The target was a CARD domain-containing protein from unclassified Candidatus Bathyarchaeota, possibly just one domain of it: MARGERRRLLEGIVVLIRDTTWKCGRVERTVLEFLRNDIKGRGRARIKDMLERLEADGHKRSEFLDAIKRLEKRRIVKIMMPDSA

The starting binder was a 125-residue nanobody: QVQLVESGGGSVQAGGSLRLSCAASGKTYRILAMGWFRQAPGKEREGVAALGVHSSRTYYADSVKGRFTVSLDNAKNTVYLQMNSLKPEDTALYYCAARVTYRGGNLSPEDYAYWGQGTQVTVSA

A model of the two together, with the target as the first chain:
């Protein structure tokens, strides 16, 4: 995934659409658990806010962004961008 | 539903070194930080060293900076505490702990939900 795409993703909202951890790695499971257990209980989060609350920094932020895209490709989550709403 | 098992404690002369290990199992993907705490007889449990599992940041009590190093092996879900230049004042029961709550303190024992049984470290003069 290109660096510019990663920066754009930070402005998006990730939404849980399938409640599964089947064949998910550690970082993917962390994203899904965050969405499942968010205090709002709606299965969605601003990606920037999620990464802040997970205390992810440095190259770990890129790992989480890549994991979110992998989950999207598997239709486990969807990503909503602000200018498409 | 995180289990923690410490090992590596023992007796050593002042100036010596020990390496503590803590293996985590269960729902380890919930862990945001792992820390080492210690308690000497008659004293409150205090934070020694910690790290955020999703960051490069480490945290140390002033009394151990430069002597102790905390590290993580993600593949083994294991955190280590390398303790060098040990002093009699370092004698204590050492605990591994895991924090799963957001925005918790990294050296604050009250923010850690899961605890190991502890491993004794004794440093002789």
């Amino acid at each position: 995934m290109a660096r510019g795409e990663r920066r754009r993703l930070l402005e998006g909202i990730v939404v849980l659409i399938r409640d599964t951890t089947w064949k998910c790695g550690r970082v993917e499971r962390t994203v899904l658990e965050f969405l499942r257990n968010d205090i709002k209980g709606r299965g969605r989060a601003r990606i920037k806010d999620m990464l802040e609350r997970l205390e992810a920094d440095g190259h770990k932020r890129s790992e989480f962004l890549d994991a979110i895209k992998r989950l999207e490709k598997r239709r486990i989550v969807k990503i909503m961008m602000p200018d498409s709403a | 539903q995180v289990q923690l098992v410490e090992s590596g404690g023992g007796s050593v002369q002042a100036g010596g070194s020990l390496r503590l290990s803590c293996a985590a199992s269960g729902k380890t993907y919930r862990i945001l930080a792992m820390g080492w705490f210690r308690q000497a007889p008659g004293k409150e449990r205090e934070g020694v060293a910690a790290l955020g599992v999703h960051s490069s940041r480490t945290y140390y009590a002033d009394s151990v900076k430069g002597r102790f190093t905390v590290s993580l092996d993600n593949a083994k879900n294991t955190v280590y505490l390398q303790m060098n230049s040990l002093k009699p004042e370092d004698t204590a029961l050492y605990y591994c702990a895991a924090r799963v709550t957001y925005r918790g303190g990294n050296l604050s024992p009250e923010d850690y939900a899961y605890w190991g049984q502890g491993t004794q470290v004794t440093v002789s003069a």

The site combined helical residues of the target, including Arg26, Glu33, Leu54 and Phe64, with an acidic target loop, Glu55–Ala56–Asp57. All three of the nanobody's binding loops (CDR1, CDR2 and CDR3) reached it. Below, target residues are labelled as such, and all others belong to the binder. Numbering is sequential along each chain, not an antibody scheme.

Each round mutated the best design so far, called the reference. Both the structures and the effects on binding were computed, not measured.

## Round 1

Y29D in CDR1 and V53E in CDR2 sharply reduced predicted binding. Tyr29 had rested against target Glu33, while Val53 only grazed target Lys60. The variant could not be placed reliably, perhaps because an acid now replaced a ring beside a negatively charged partner.

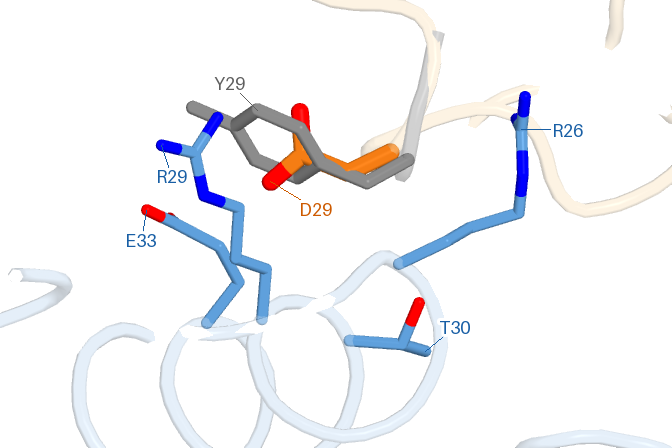
Y29D overlaid on the earlier pose near target Arg26, Arg29, Thr30 and Glu33, with the old side chain gray, the new one orange and target residues blue. Only one of the repeated predictions is pictured each time, with dashes for its possible hydrogen bonds; the text goes by what most predictions agree on, which may be fewer bonds.

## Round 2

R30L, S55P, S56T and Y102N together ranked far lower. Only Tyr102, in CDR3, had made a substantial contact, against target Arg53. Losing that ring, or constraining CDR2 with proline, may explain why no convincing pose emerged.

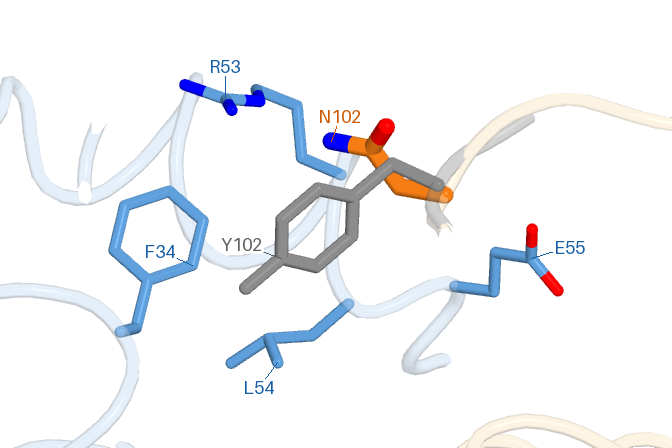
Y102N overlaid on the earlier pose, beside target Phe34, Arg53, Leu54 and Glu55.

## Round 3

R30W, S56Y, Y102L and G104R were predicted to be very harmful. Leucine kept position 102 hydrophobic but lacked the flat face that had met target Arg53. Added bulk at 56 and 104 might also have crowded the acidic loop, though no trustworthy pose showed this.

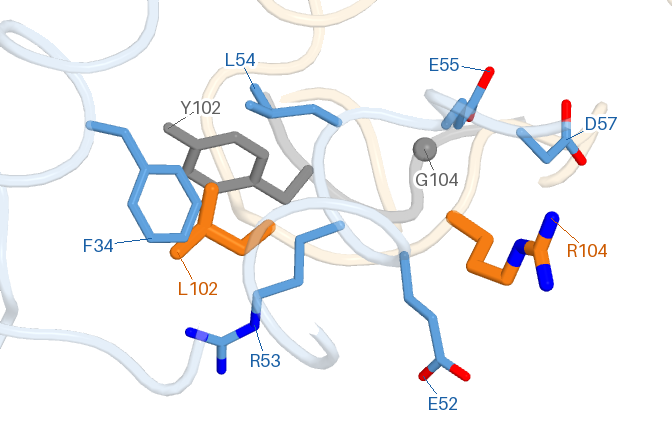
Y102L and G104R with target Glu52, Arg53, Leu54 and Glu55.

## Round 4

Predicted binding fell steeply with Y29L, R30S, S55F and Y102W. The tyrosines lying against target Glu33 and Arg53 were both replaced, and the binder's placement became uncertain. Hydrophobic bulk alone seemed a poor substitute.

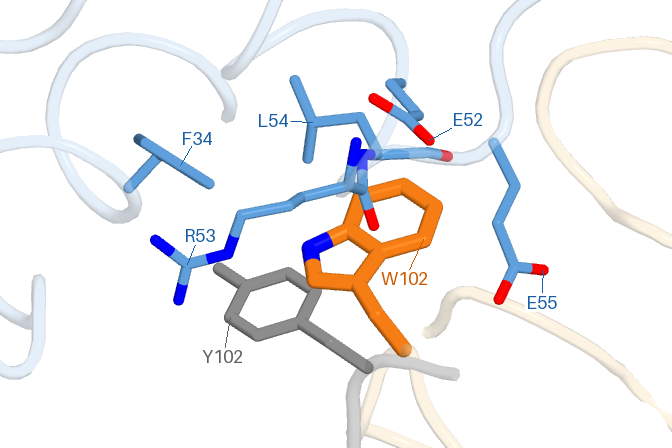
Y102W overlaid on the earlier pose, near target Phe34, Arg53 and Leu54.

## Round 5

H54F in CDR2 and V100T in CDR3 improved predicted binding, and both entered the reference. Like histidine, Phe54 touched target Ala56 and Phe64 and shared a backbone-to-backbone hydrogen bond with target Asp57, but it traded target Leu54 for target Thr30. A nonpolar ring plausibly suited these neighbours, although Thr100, with no lasting contact, may have acted indirectly.

Elsewhere, Arg30 met target Glu33, Tyr102 took over from Leu32 against target Leu54, and Arg103 lost its backbone hydrogen bond to target Glu55.

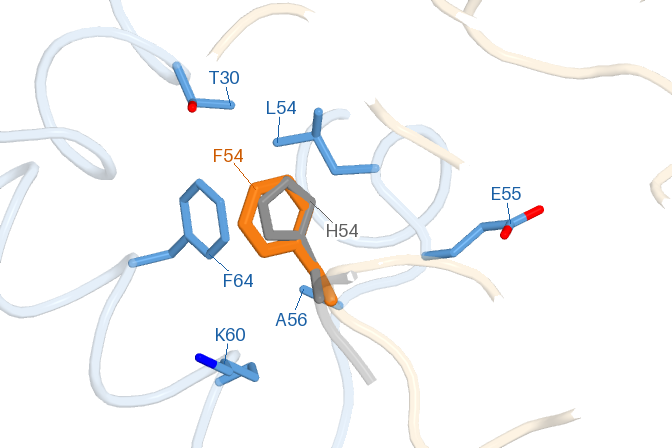
H54F among target Thr30, Leu54, Ala56 and Phe64.

## Round 6

T28D, Y29N, S55I and R57M ranked far below the new reference, with no dependable pose. Tyr29 had lain against target Arg29 and Glu33, a surface asparagine probably could not cover. Isoleucine also lacked the hydroxyl of Ser55, which had hydrogen-bonded to target Asp57.

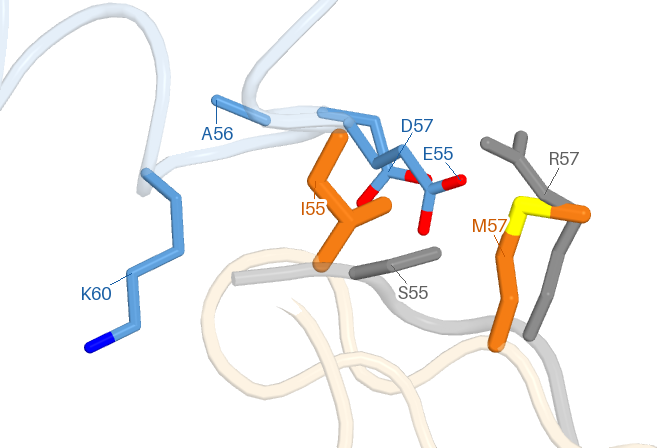
S55I and R57M overlaid on the earlier pose, by target Glu55, Asp57 and Lys60.

## Round 7

Y29R, R30K, F54W and Y102K greatly reduced predicted binding. Positive charges replaced tyrosines that had touched target Arg29 and Arg53, inviting repulsion, and tryptophan may have been too large beside target Phe64. Without a clear pose, these remained guesses.

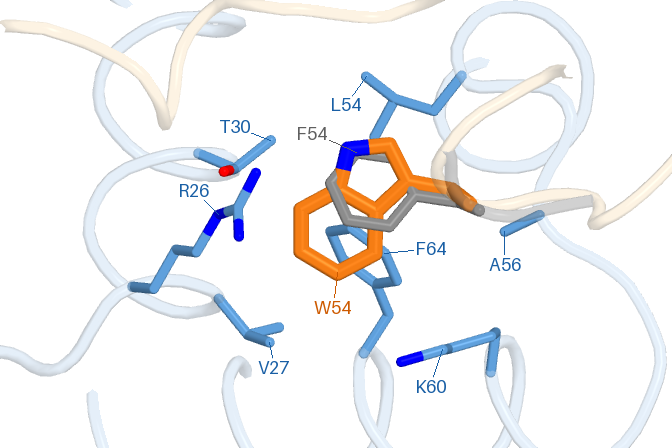
F54W overlaid on the earlier pose, among target Thr30, Leu54, Ala56 and Phe64.

## Round 8

The combination of S56G, R57K, R103P and N106R was predicted to be strongly harmful. Ser56 had hydrogen-bonded to target Asp57, and Arg103 had formed a salt bridge with target Glu52. No reliable arrangement remained, possibly because glycine and proline removed those side chains and altered loop flexibility.

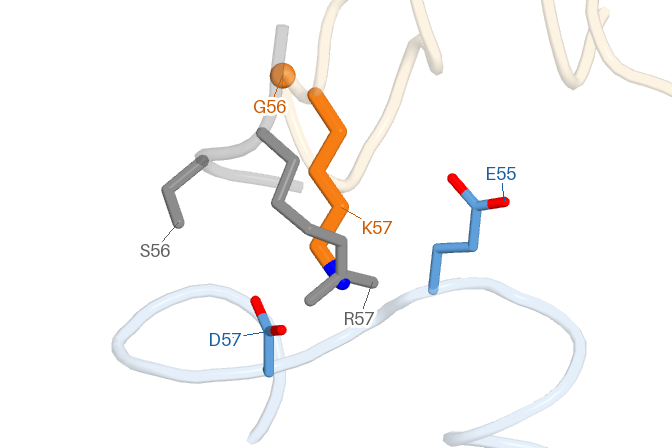
R57K and S56G beside target Glu55 and Asp57.

## Round 9

With R30G and R103N, the design ranked lower. The arginines' salt bridges to target Glu33 and Glu52 disappeared, and Tyr29 lost its hold on target Arg29 and Thr30. New contacts, including a backbone hydrogen bond from Asn103 to target Glu55, apparently did not compensate.

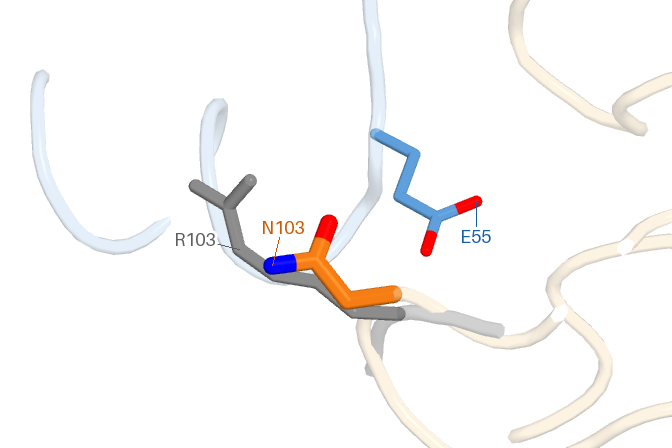
R103N near target Glu55, with the old binder overlaid on the new pose.

## Round 10

Y29R and L32K, both in CDR1, cut predicted binding severely and left the pose unresolved. Arginine might have paired with target Glu33, but it replaced a ring that also touched target Arg29. Lysine brought another charge to a position that had brushed nonpolar target Leu54.

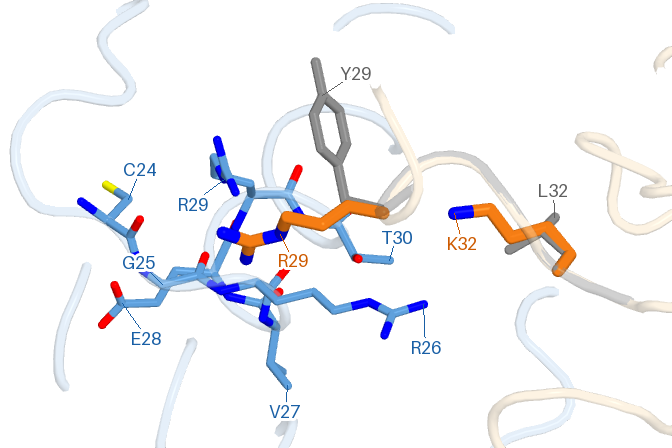
Y29R and L32K overlaid on the earlier pose, near target Arg26, Arg29 and Thr30.

## Round 11

Y29E and F54V ranked much lower. Glutamate put a negative charge where tyrosine had met target Glu33, and branched valine may have fitted poorly against target Ala56 and Phe64. No credible complex was found.

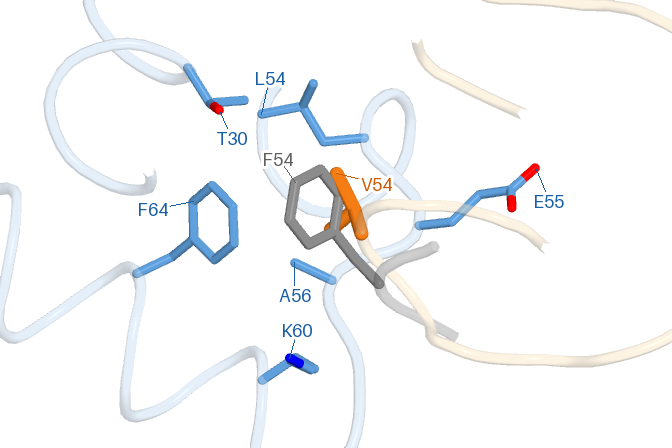
F54V with target Thr30, Leu54, Ala56 and Phe64.

## Round 12

Predicted binding was heavily reduced by F54S, S55A, R57L and Y102R. Gone were the rings against target Phe64 and Arg53, along with the serine bonded to target Asp57. Weakening CDR2 and CDR3 together could explain the lack of a settled pose.

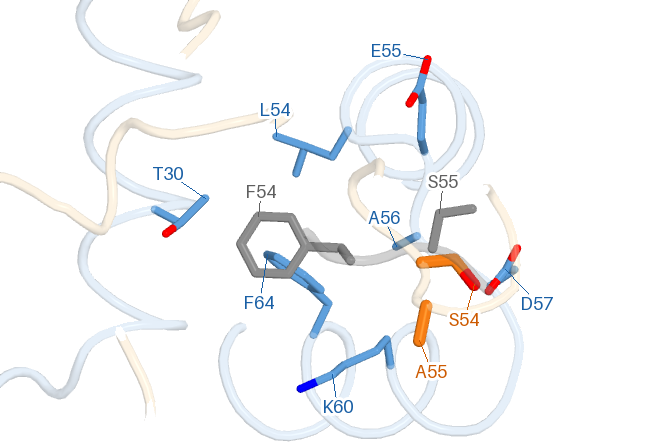
F54S and S55A overlaid on the earlier pose, near target Ala56, Asp57 and Phe64.

## Round 13

F54N and G105R were predicted to be helpful and were carried forward. Asn54 still touched target Ala56 and Phe64, and it exchanged the backbone bond to target Asp57 for hydrogen bonds to target Arg26 and the backbone of target Leu54. A compact amide could apparently use polar partners that phenylalanine could not.

Arg105 made no steady contact, though its charge may have complemented the acidic loop. Leu32 settled against target Leu54 and Glu55, and Tyr102 hydrogen-bonded to target Glu52, while Ser55 and Ser56 lost bonds to target Asp57.

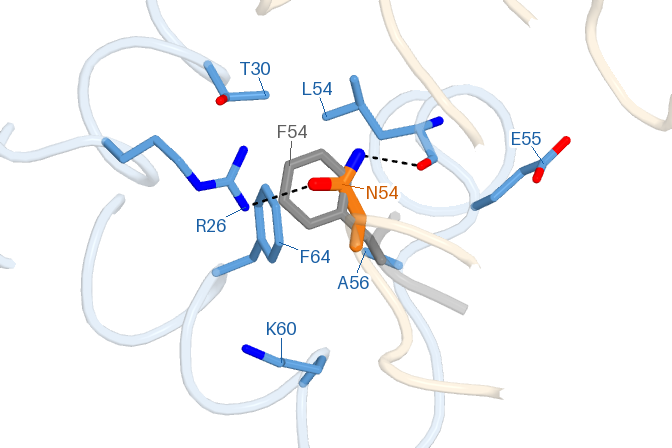
F54N among target Arg26, Leu54, Ala56 and Phe64.

## Round 14

Y29D, S55Q, R57A and Y102R ranked far lower and gave no convincing pose. Alanine could not keep Arg57's salt bridge to target Asp57. Both tyrosine replacements also risked like-charge repulsion, Asp29 with target Glu33 and Arg102 with target Arg53.

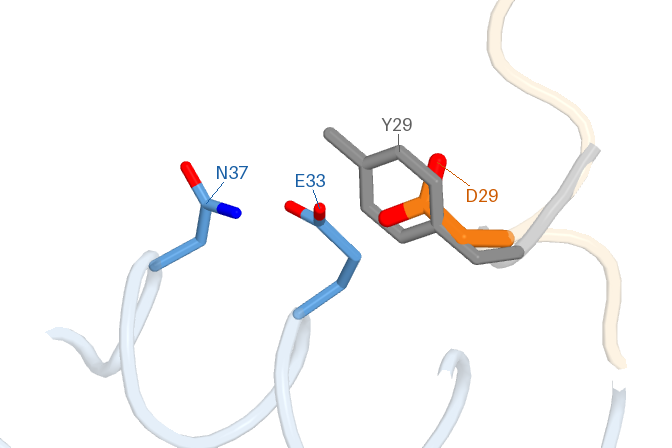
Y29D overlaid on the earlier pose, beside target Glu33 and Asn37.

## Round 15

Y29S and L32P brought a large drop in predicted binding. Serine offered little of the surface Tyr29 had presented to target Glu33, and proline may have distorted CDR1 where Leu32 had met target Leu54 and Glu55. The binder's position was left undetermined.

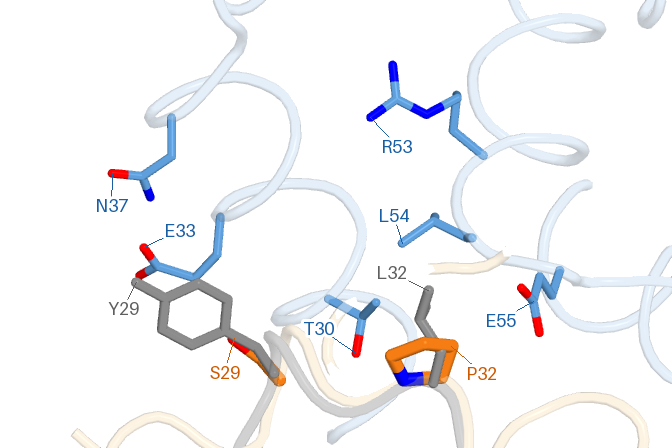
Y29S and L32P overlaid on the earlier pose, near target Glu33, Leu54 and Glu55.

## Round 16

R30I, R103T, G104R and N106K ranked higher, and all four joined the reference. Ile30 leaned on target Glu33, where Arg30 had no longer held a steady contact. Thr28 gained hydrogen bonds to target Arg26, and Asn54 gained the backbone bond to target Asp57.

These gains seemingly outweighed losing Arg103's bonds to target Glu52 and Glu55, and Tyr102's hydrogen bond to target Glu52. Arg104 and Lys106 had no stable partners, so the contacts did not reveal their role.

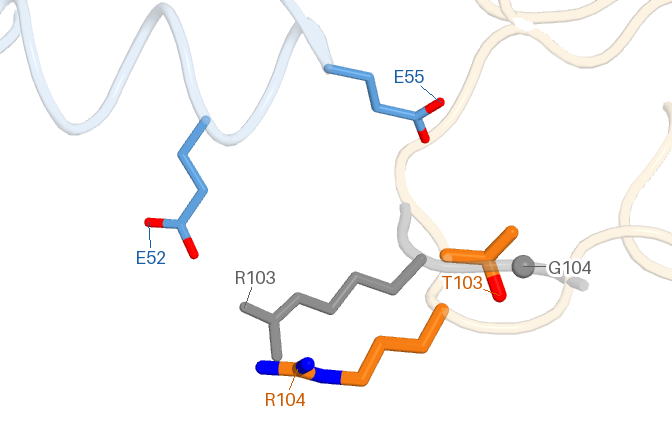
R103T and G104R beside target Glu52 and Glu55.

## Round 17

K27E, T28N, R57K and Y102F were predicted to be very harmful. Asn28 lost the hydrogen bonds to target Arg26, Lys57 only brushed target Asp57, and Phe102 kept target Glu55 but released target Glu52 and Arg53. Tyr29 also lost its contacts, suggesting that mostly conservative swaps had together loosened the whole interface.

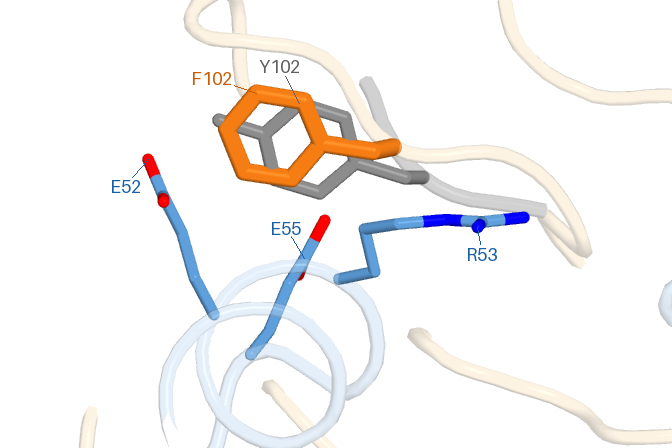
Y102F with target Glu52, Arg53 and Glu55.

## Round 18

Y29F and N54F strongly reduced predicted binding. Phe54 nestled against target Ala56 and Phe64 much as it had earlier, but Phe29 held none of tyrosine's contacts, and Thr28 lost its bonds to target Arg26. The missing hydroxyl may have mattered, although the reversal at 54 could share the blame.

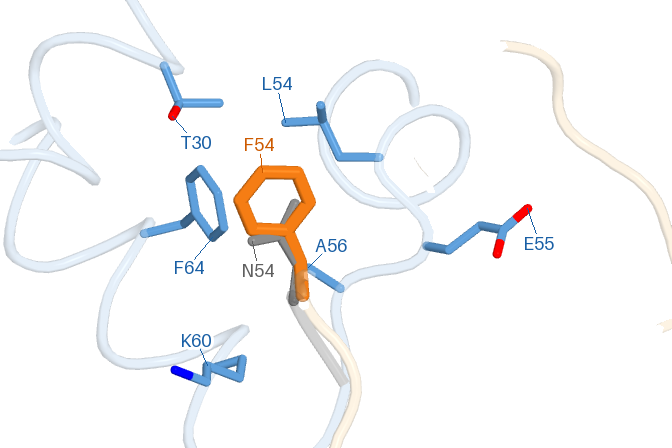
N54F among target Thr30, Leu54, Ala56 and Phe64.

## Round 19

Y29L and R99P ranked far lower, with no reliable pose. Leucine replaced the ring against target Arg29 and Glu33, while proline removed the CDR3 salt bridge from Arg99 to target Glu55. Either loss could have been responsible.

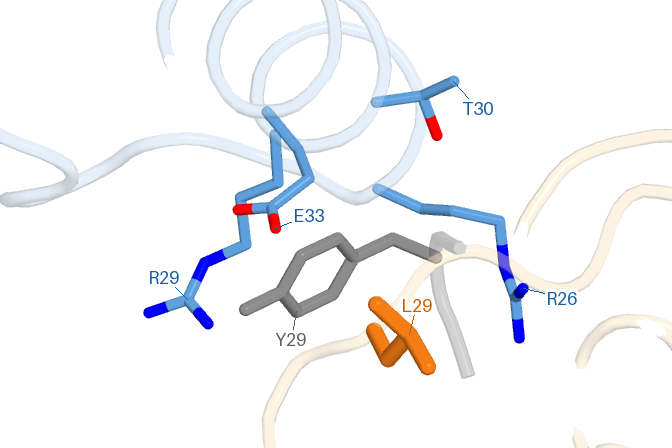
Y29L overlaid on the earlier pose, near target Arg26, Arg29, Thr30 and Glu33.

## What the predictions favor

The best design came from round 16 and ranked far above the start, with a confidently predicted interface. It carried R30I, H54N, V100T, R103T, G104R, G105R and N106K: QVQLVESGGGSVQAGGSLRLSCAASGKTYIILAMGWFRQAPGKEREGVAALGVNSSRTYYADSVKGRFTVSLDNAKNTVYLQMNSLKPEDTALYYCAARTTYTRRKLSPEDYAYWGQGTQVTVSA

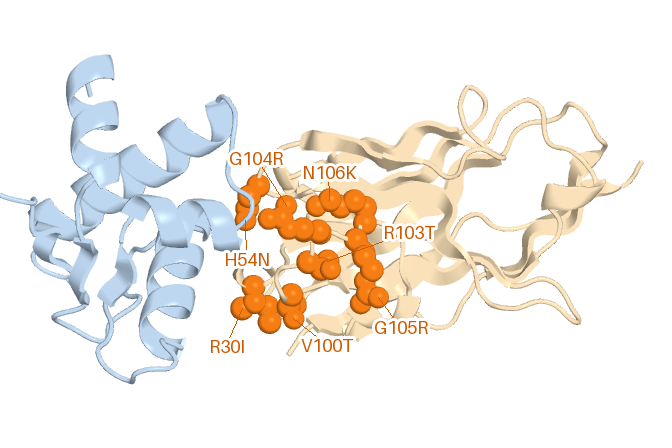
The final complex, with the target pale blue, the binder pale orange and side chains changed from the start as orange spheres.

The predictions favor tyrosine at 29, against target Arg29 and Glu33, and at 102, against target Glu52, Arg53 and Glu55. Every variant replacing either ranked far lower, even with phenylalanine, though no mutation was tested alone. At 54 they favor a compact amide that touches target Ala56 and Phe64 while hydrogen-bonding to the target's backbone.

Around these, they favor Arg57 and Arg99 paired with target Asp57 and Glu55, polar Thr28 and framework Asn77 bonded to target Arg26, and aliphatic Ile30 and Leu32 against target Glu33 and Leu54. Positive charge appears acceptable at 104–106, outside the steady contacts. The predictions argue against charges in place of the tyrosines, prolines in the binding loops, and assuming that a similar side chain will keep the same contacts.